User: How does a nanobody grip a site where exposed hydrophobic side chains and an open strand edge lie among charged residues? The target is ribosomal protein S8 from Agaricomycetes.

Target: MPLPHDLCSQLQNAFRARNARVAVHHSTQNLGILGILLRSGFISSVTRGTFAAPDPAAFHRVSDSQKRIWADLKYRDDLPVLNDMELISKPSHRVFMDLSEIRLICSGRRAQTVKPLGMGEVAVVRTKEKEHEWLEAREALALKLSGEVICRAR

Starting nanobody: QVQLVESGGGLVQAGGSLRLSCAASGRTDSVFNVGWFRQAQGKEREFVATIRLVLGRTYYTNSVKGRFTISRDDATNTVYLQMNSLKPEDTAIYYCAATLTLRPDPYLRAENVDYWGQGTQVTVSS

Folding the sequences together gives this model.
């Protein structure tokens, strides 16, 4: 199973290159992460397609390995809205946080080995609640849900 | 191709309830949102409610919050709009709508809808 690390690198590289859009592997995890980035204002749209283009009709006609999610990248005054994105939880060392730990990083304090979230920085949390599987850290606090802290973006 | 078929419209007394259904068929795995618009006679089509199929979030226009509930049955690929405490102002043709692109706005815009149903009439008498 591809790890979120590939997504973080692909997004950072695409923004640094000033690309208009980026294609990533189609997976429920990548959809969840991109949905949070969209909701947080880092990207402007998400569309299914193929390795060649955003194309929802063609999406159905290709093999799973050729399926992609396309994200339109967002720029303000010709500067990338997303500057950095990195994995927090890795297969070699998973990072799970309870509510008090998530509250710490949202309020300017360290929790475990994770630095506090800065101004405009978000963290993606994966919970066990099927209706709230993917949340931003502050959203997770509001819903009193906790889980694996997947990545951070600023 | 996605086909949307609405049902459940009709005539109801003020204060009553109706449940609208939108059955989706065809190549639905590329759909991100399913929602409802309505159009009263002489007015523009307006957004009512939507459900995002990926993250499961729902959004409602202010005039229906607390009265209408949108939900989805994954097994039948059907989206429902439960309409309670109906008012004469809710009288309209209700259209099911589907979108293939996920956008930041919490509501749907008619210009961004990729597929429309044929509509079902809801009439609320006083």
């Amino acid at each position: 199973m591809p790890l979120p690390h590939d997504l973080c690198s692909q997004l950072q590289n695409a923004f640094r290159a000033r690309n208009a859009r980026v294609a990533v592997h189609h997976s429920t995890q990548n959809l969840g992460i991109l949905g949070i980035l969209l909701r947080s204002g880092f990207i402007s749209s998400v569309t299914r397609g193929t390795f060649a283009a955003p194309d929802p009709a063609a999406f159905h006609r290709v093999s799973d390995s050729q399926k992609r999610i396309w994200a339109d990248l967002k720029y303000r005054d010709d500067l990338p809205v997303l500057n950095d994105m990195e994995l927090i939880s890795k297969p070699s060392h998973r990072v799970f946080m309870d509510l008090s730990e998530i509250r710490l990083i949202c309020s300017g304090r360290r929790a475990q080995t994770v630095k506090p979230l800065g101004m405009g920085e978000v963290a993606v949390v994966r919970t066990k609640e099927k209706e709230h599987e993917w949340l931003e850290a502050r959203e997770a606090l509001a819903l009193k849900l906790s889980g694996e802290v997947i990545c951070r973006a600023r | 191709q996605v086909q949307l078929v609405e049902s459940g419209g009709g005539l109801v007394q003020a204060g009553g309830s109706l449940r609208l259904s939108c059955a989706a068929s065809g190549r639905t795995d590329s759909v991100f949102n399913v929602g409802w618009f309505r159009q009263a006679q002489g007015k523009e089509r307006e957004f009512v409610a939507t459900i995002r199929l990926v993250l499961g979030r729902t959004y409602y226009t202010n005039s229906v919050k607390g009265r209408f509930t949108i939900s989805r049955d994954d097994a039948t690929n059907t989206v429902y709009l439960q309409m309670n405490s109906l008012k004469p102002e809710d009288t309209a043709i209700y259209y099911c709508a589907a979108t293939l692109t996920l956008r930041p706005d919490p509501y749907l815009r008619a210009e961004n809808v990729d597929y429309w149903g044929q509509g079902t009439q809801v009439t609320v008498s006083s």

Model: It has to cover the greasy patches while giving nearby polar groups suitable partners. Every structure and effect here is predicted, and none is measured. Numbering runs sequentially along each chain, without an antibody scheme.

At the start, CDR1 lies against the target's Arg48 and His60, CDR2 reaches its Leu31, Trp134 and Glu139, and CDR3 follows the strand from Ser44 to Thr47.

User: Take a nanobody mutant with lysine in place of Arg27, glutamate in place of Thr101 and valine in place of Leu102. Is that a predicted gain, loss or neutral change?

Model: A large predicted loss, with no reliable pose. In the starting design, Arg27 touches target His60, Thr101 hydrogen-bonds to target Thr47, and Leu102 covers target Leu38 and Val46. A new charge beside a shortened hydrophobic side chain may unsettle CDR3, though no mutation is isolated.

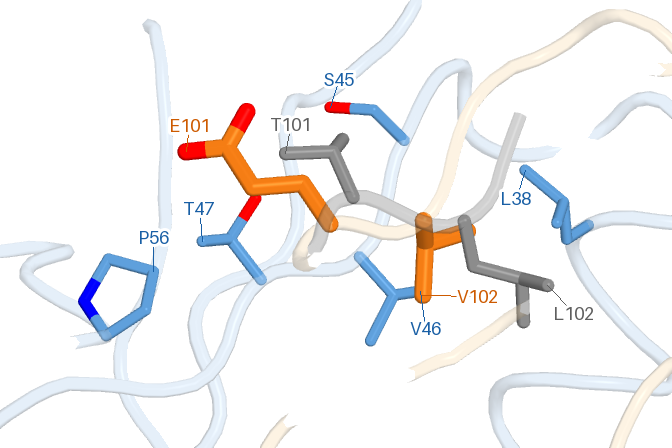
Valine in place of Leu102 and glutamate in place of Thr101, overlaid on the earlier pose near target Leu38, Val46 and Thr47, with old side chains gray, new ones orange and the target blue. In every panel, a dashed line is a polar contact in that particular model; some don't hold up in repeat predictions, and the text doesn't count them.

User: Is binding gained or reduced with lysine in place of Asp29 and tyrosine in place of Leu102?

Model: Sharply reduced, in the prediction, and the pose is uncertain. Asp29 in CDR1 hydrogen-bonds to target His60 and Arg48. Lysine reverses its charge in basic surroundings, while tyrosine may be too bulky for leucine's seat.

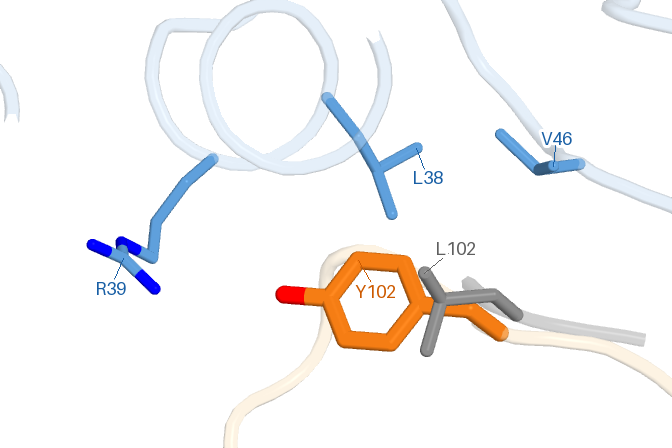
Tyrosine in place of Leu102, overlaid near target Leu38, Arg39 and Val46.

User: Would histidine in place of Phe32 and serine in place of Leu55 hold the target more firmly than the running best does?

Model: No, far less firmly, with no dependable pose predicted. Phe32 in CDR1 lies across target Leu31 and Val46 through Arg48, and Leu55 in CDR2 meets target Gly35 and Trp134. Both replacements are more polar, probably weakening that cover.

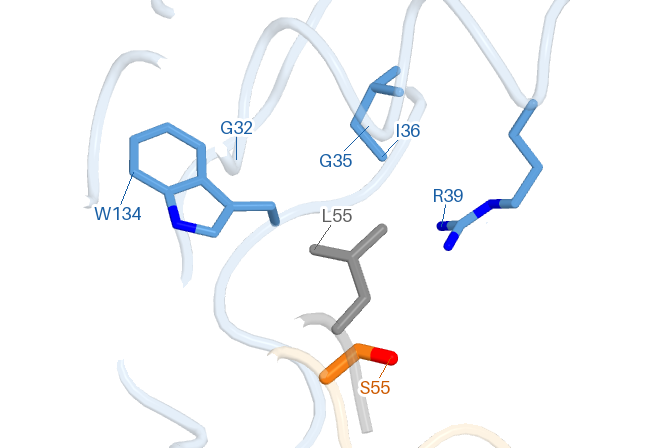
Serine in place of Leu55, overlaid near target Gly35 and Trp134.

User: Could histidine in place of Arg57, phenylalanine in place of Thr101 and lysine in place of Arg103 boost affinity?

Model: No, predicted affinity falls. His57 in CDR2 lacks arginine's salt bridge to target Glu139, a plausible cost. Phe101 trades a hydrogen bond for packing on target Thr47, Lys103 stays peripheral, and Leu55 loses its contacts.

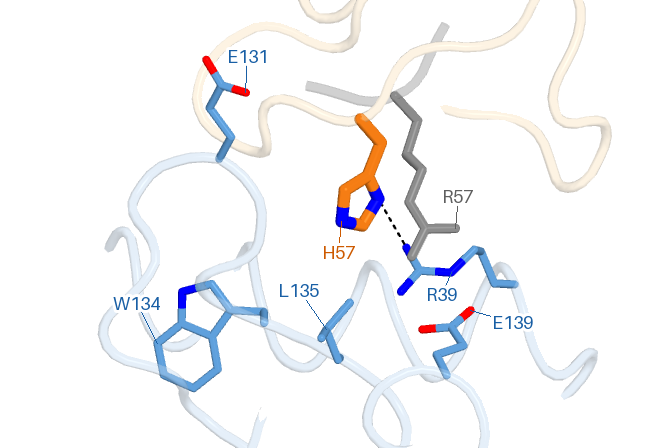
Histidine in place of Arg57, near target Arg39, Trp134 and Glu139.

User: How would you label glycine in place of Asp29 with arginine in place of Ser30: gain, loss or neutral?

Model: A heavy predicted loss, without a trustworthy pose. Both original residues hydrogen-bond to target His60. Glycine removes one partner, and arginine brings bulk and positive charge to an already basic patch.

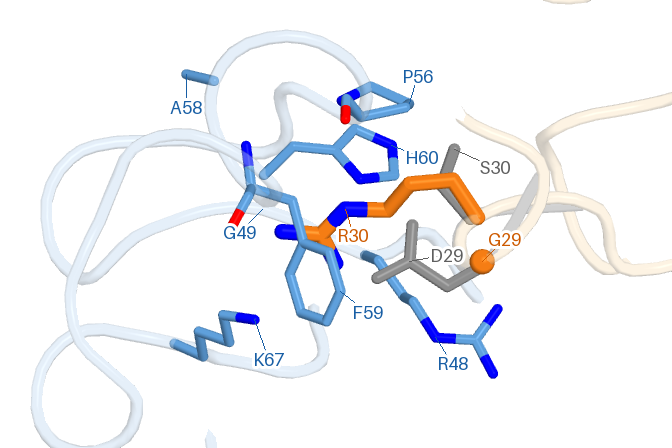
Glycine in place of Asp29 and arginine in place of Ser30, overlaid near target Arg48, Pro56 and His60.

User: Does binding rise or fall with methionine in place of Val34, histidine in place of Arg52 and proline in place of Arg103?

Model: It is predicted to fall steeply, and no clear pose emerges. The original residues have little or no target contact, so contacts don't explain this. Altered loop shape is one possibility.

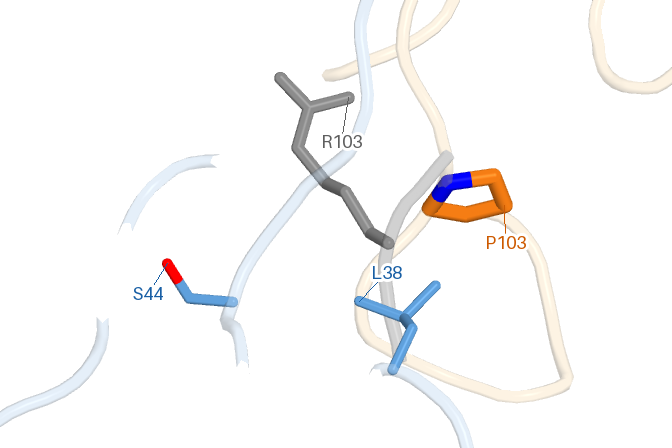
Proline in place of Arg103, overlaid near target Leu38 and Ser44.

User: I'm curious whether leucine in place of Phe32, alanine in place of Pro104 and leucine in place of Tyr107 give a firmer hold.

Model: No, the predicted hold is much weaker. Leu32 only grazes the target strand that phenylalanine covers. Ala104 gains a backbone hydrogen bond with target Ser44 but gives up proline's packing there and on Leu38. Position 107 stays clear of the target, so lost packing seems the likeliest cause.

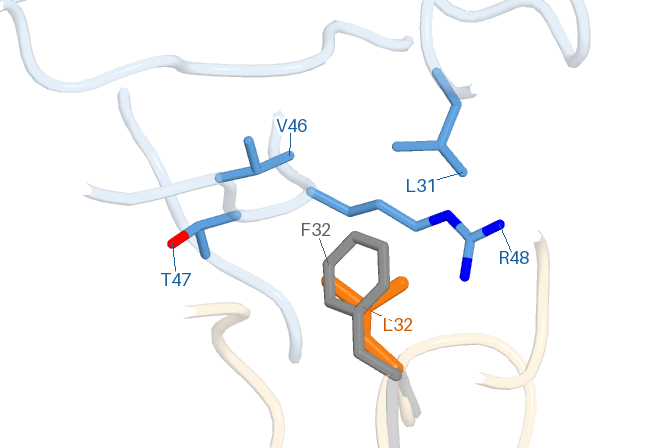
Leucine in place of Phe32, near target Leu31, Val46, Thr47 and Arg48.

User: Might serine in place of Asp29, proline in place of Val54 and lysine in place of Leu100 raise affinity?

Model: No, expected affinity drops greatly, and the pose is unresolved. Val54 normally touches target Leu31, and Leu100 target Pro56. Losing an acid and adding a base may suit this positive region poorly.

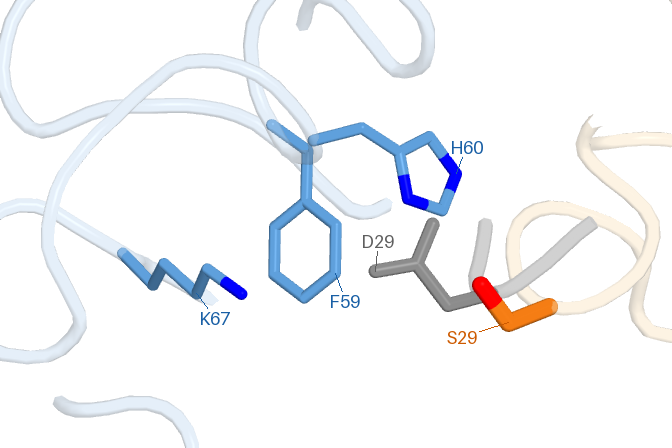
Serine in place of Asp29, near target Phe59, His60 and Lys67.

User: Gain, loss or neutral for glutamate in place of Leu100 and tyrosine in place of Arg103?

Model: A predicted gain, making this the running best. In CDR3, Glu100 still rests on target Pro56, and Tyr103 packs against target Ser45, unlike arginine. Ser30 adds packing on target His60, though Leu55 loses its contacts. Both mutations make the binder less positive, which may help.

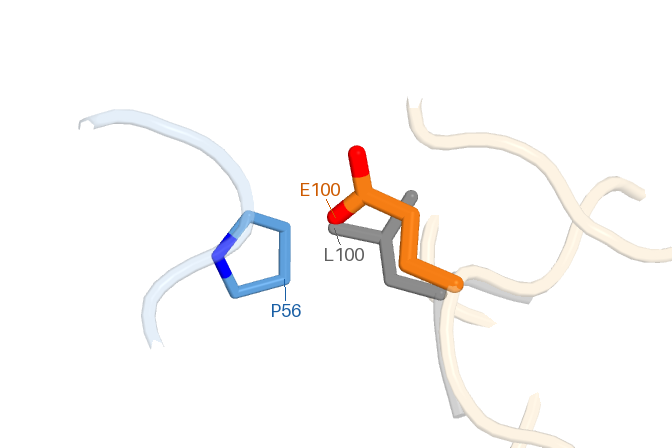
Glutamate in place of Leu100, beside target Pro56.

User: Is binding gained or reduced with tyrosine in place of Phe32 and valine in place of Tyr103?

Model: Greatly reduced, by prediction, with no settled pose. The added hydroxyl may fit poorly where Phe32 meets target Leu31 and Val46, and valine may not reach target Ser45.

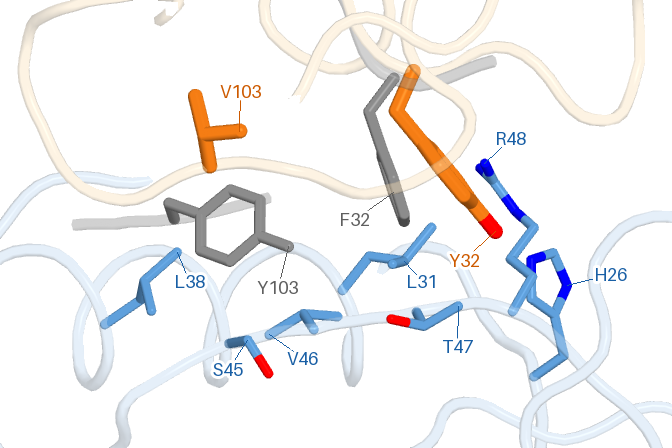
Tyrosine in place of Phe32 and valine in place of Tyr103, overlaid near target Leu31, Ser45 and Val46.

User: Is the target held more firmly with proline in place of Val54 and asparagine in place of Gly56?

Model: Yes, more firmly in the model, so both CDR2 mutations carry forward. Pro54 packs on target Leu31, which valine only brushes in the preceding design, while Asn56 has no steady contact. CDR1 gains packing on target Ala57 but loses hydrogen bonds, so the contacts explain this only partly.

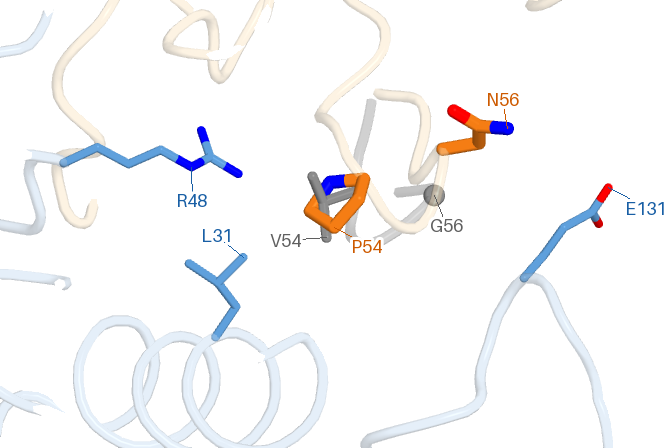
Proline in place of Val54 and asparagine in place of Gly56, near target Leu31 and Glu131.

User: Could glutamine in place of Arg27 and aspartate in place of Thr101 strengthen binding?

Model: No, predicted binding is far weaker and the pose unreliable. Arg27's packing on target Ala57 and His60 is at stake, as is Thr101's hydrogen bond. As with glutamate earlier, a charge beside target Thr47 may be costly to bury.

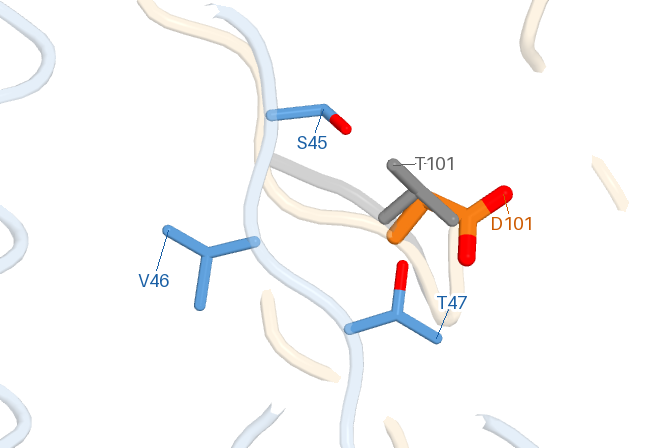
Aspartate in place of Thr101, overlaid near target Ser45, Val46 and Thr47.

User: Which label fits glycine in place of Ser30 with phenylalanine in place of Glu100?

Model: A large predicted loss. Phe100 keeps the contact with target Pro56, but Gly30 loses it, and Arg27 leaves target Ala57. A floppier CDR1 or the missing negative charge could be responsible.

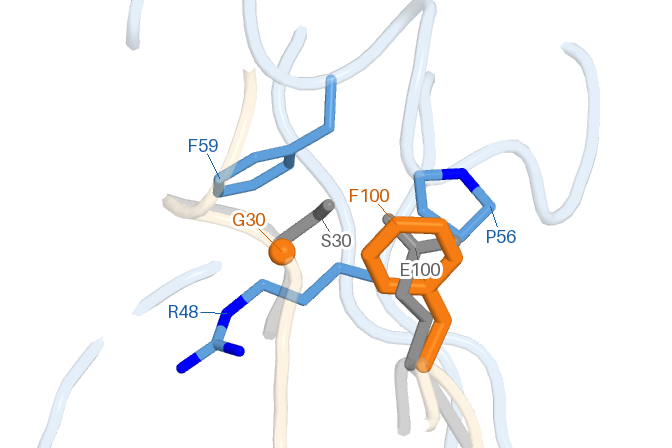
Phenylalanine in place of Glu100 and glycine in place of Ser30, near target Arg48 and Pro56.

User: Does binding go up or down with leucine in place of Arg27 and glutamate in place of Asp29?

Model: Neither; predicted binding is about level, and the running best stays. Leu27 still touches target His60. Glu29 keeps the salt bridge that aspartate now makes with target Lys67, and swaps Phe59 and His60 contacts for a backbone hydrogen bond to Arg48. Keeping the acid may be what makes this tolerable.

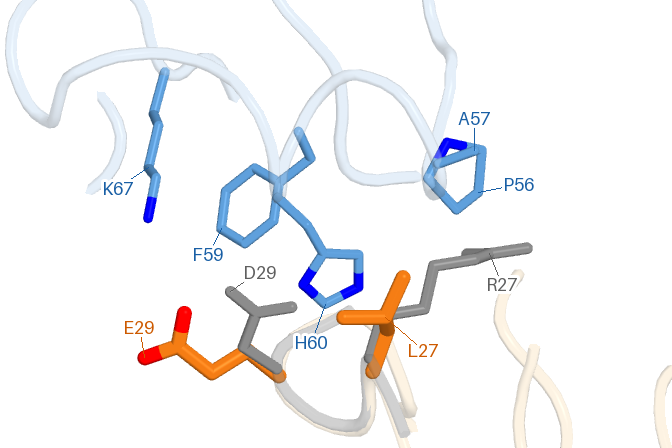
Glutamate in place of Asp29 and leucine in place of Arg27, near target His60 and Lys67.

User: Would aspartate in place of Arg52, valine in place of Pro54 and valine in place of Thr101 tighten the grip?

Model: Yes, the predicted grip is firmer, and this becomes the running best. Asp52 in CDR2 forms a salt bridge with target Arg39, where arginine offered a like charge. The restored Val54 packs on target Leu31, and Val101, shaped like threonine, trades a hydrogen bond for packing on target Thr47. CDR1 regains its hydrogen bonds, though Tyr103 leaves target Ser45. The mutations share the credit.

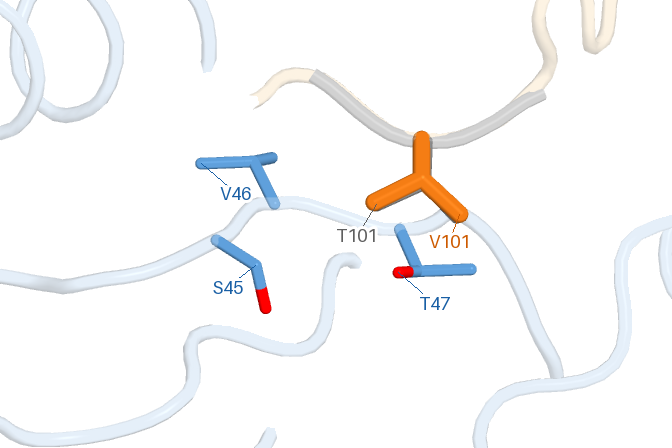
Valine in place of Thr101, beside target Ser45, Val46 and Thr47.

User: Could phenylalanine in place of Ser30 and alanine in place of Val101 improve affinity?

Model: No, computed affinity drops sharply. Phe30 packs on target Pro56 and His60 but lacks serine's hydrogen bond, and Arg27 loses its own bond to His60. Ala101 seems too short, hardly reaching target Thr47.

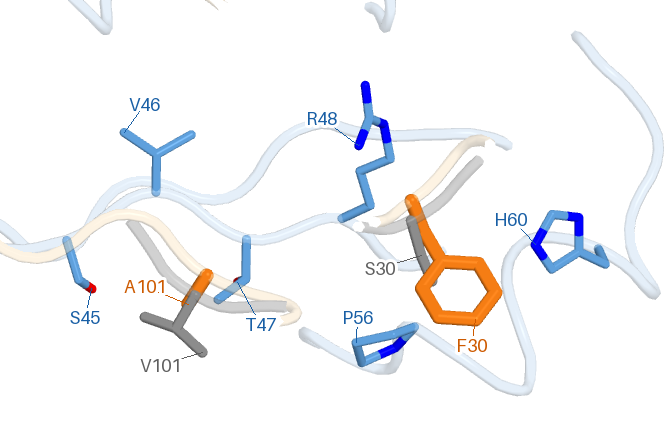
Phenylalanine in place of Ser30 and alanine in place of Val101, near target Thr47, Pro56 and His60.

User: Which design is best overall, and what does this target want?

Model: The best carries Asp52, Asn56, Glu100, Val101 and Tyr103. It is predicted to bind far better than the start, with a confidently modelled interface.

Final nanobody: QVQLVESGGGLVQAGGSLRLSCAASGRTDSVFNVGWFRQAQGKEREFVATIDLVLNRTYYTNSVKGRFTISRDDATNTVYLQMNSLKPEDTAIYYCAATEVLYPDPYLRAENVDYWGQGTQVTVSS

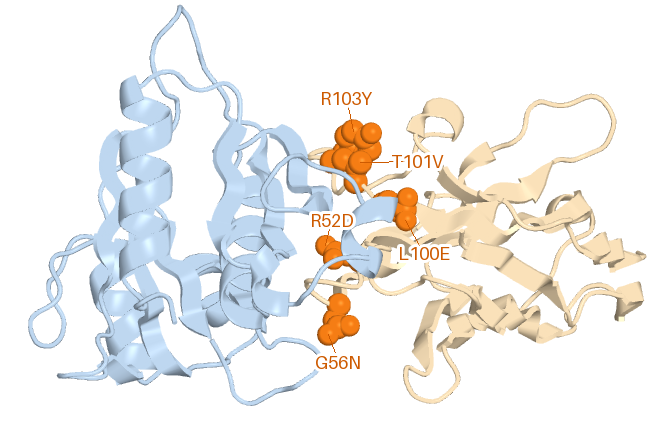
The whole final complex, with the target pale blue, the binder pale orange and side chains that differ from the start as orange spheres.

The predictions favor a hydrophobic center: Phe32 across target Leu31 and Val46, Val54 or proline on target Leu31, and Leu102 and Pro104 on target Leu38, with Leu102's backbone pairing with target Val46. Position 101 suits a compact, uncharged, branched side chain against target Thr47.

Around that center, they favor an acid at 29 and a small hydrogen-bonding Ser30 by target His60, Glu100 by target Pro56, and tyrosine at 103. Opposite charges meet where Asp52 faces target Arg39 and Arg57 faces target Glu139.

They disfavor replacing Phe32 or Leu102, removing the acid at 29, adding positive charge at 29, 30 or 100, and placing an acid at 101. Since mutations always come in groups here, each preference is an inference.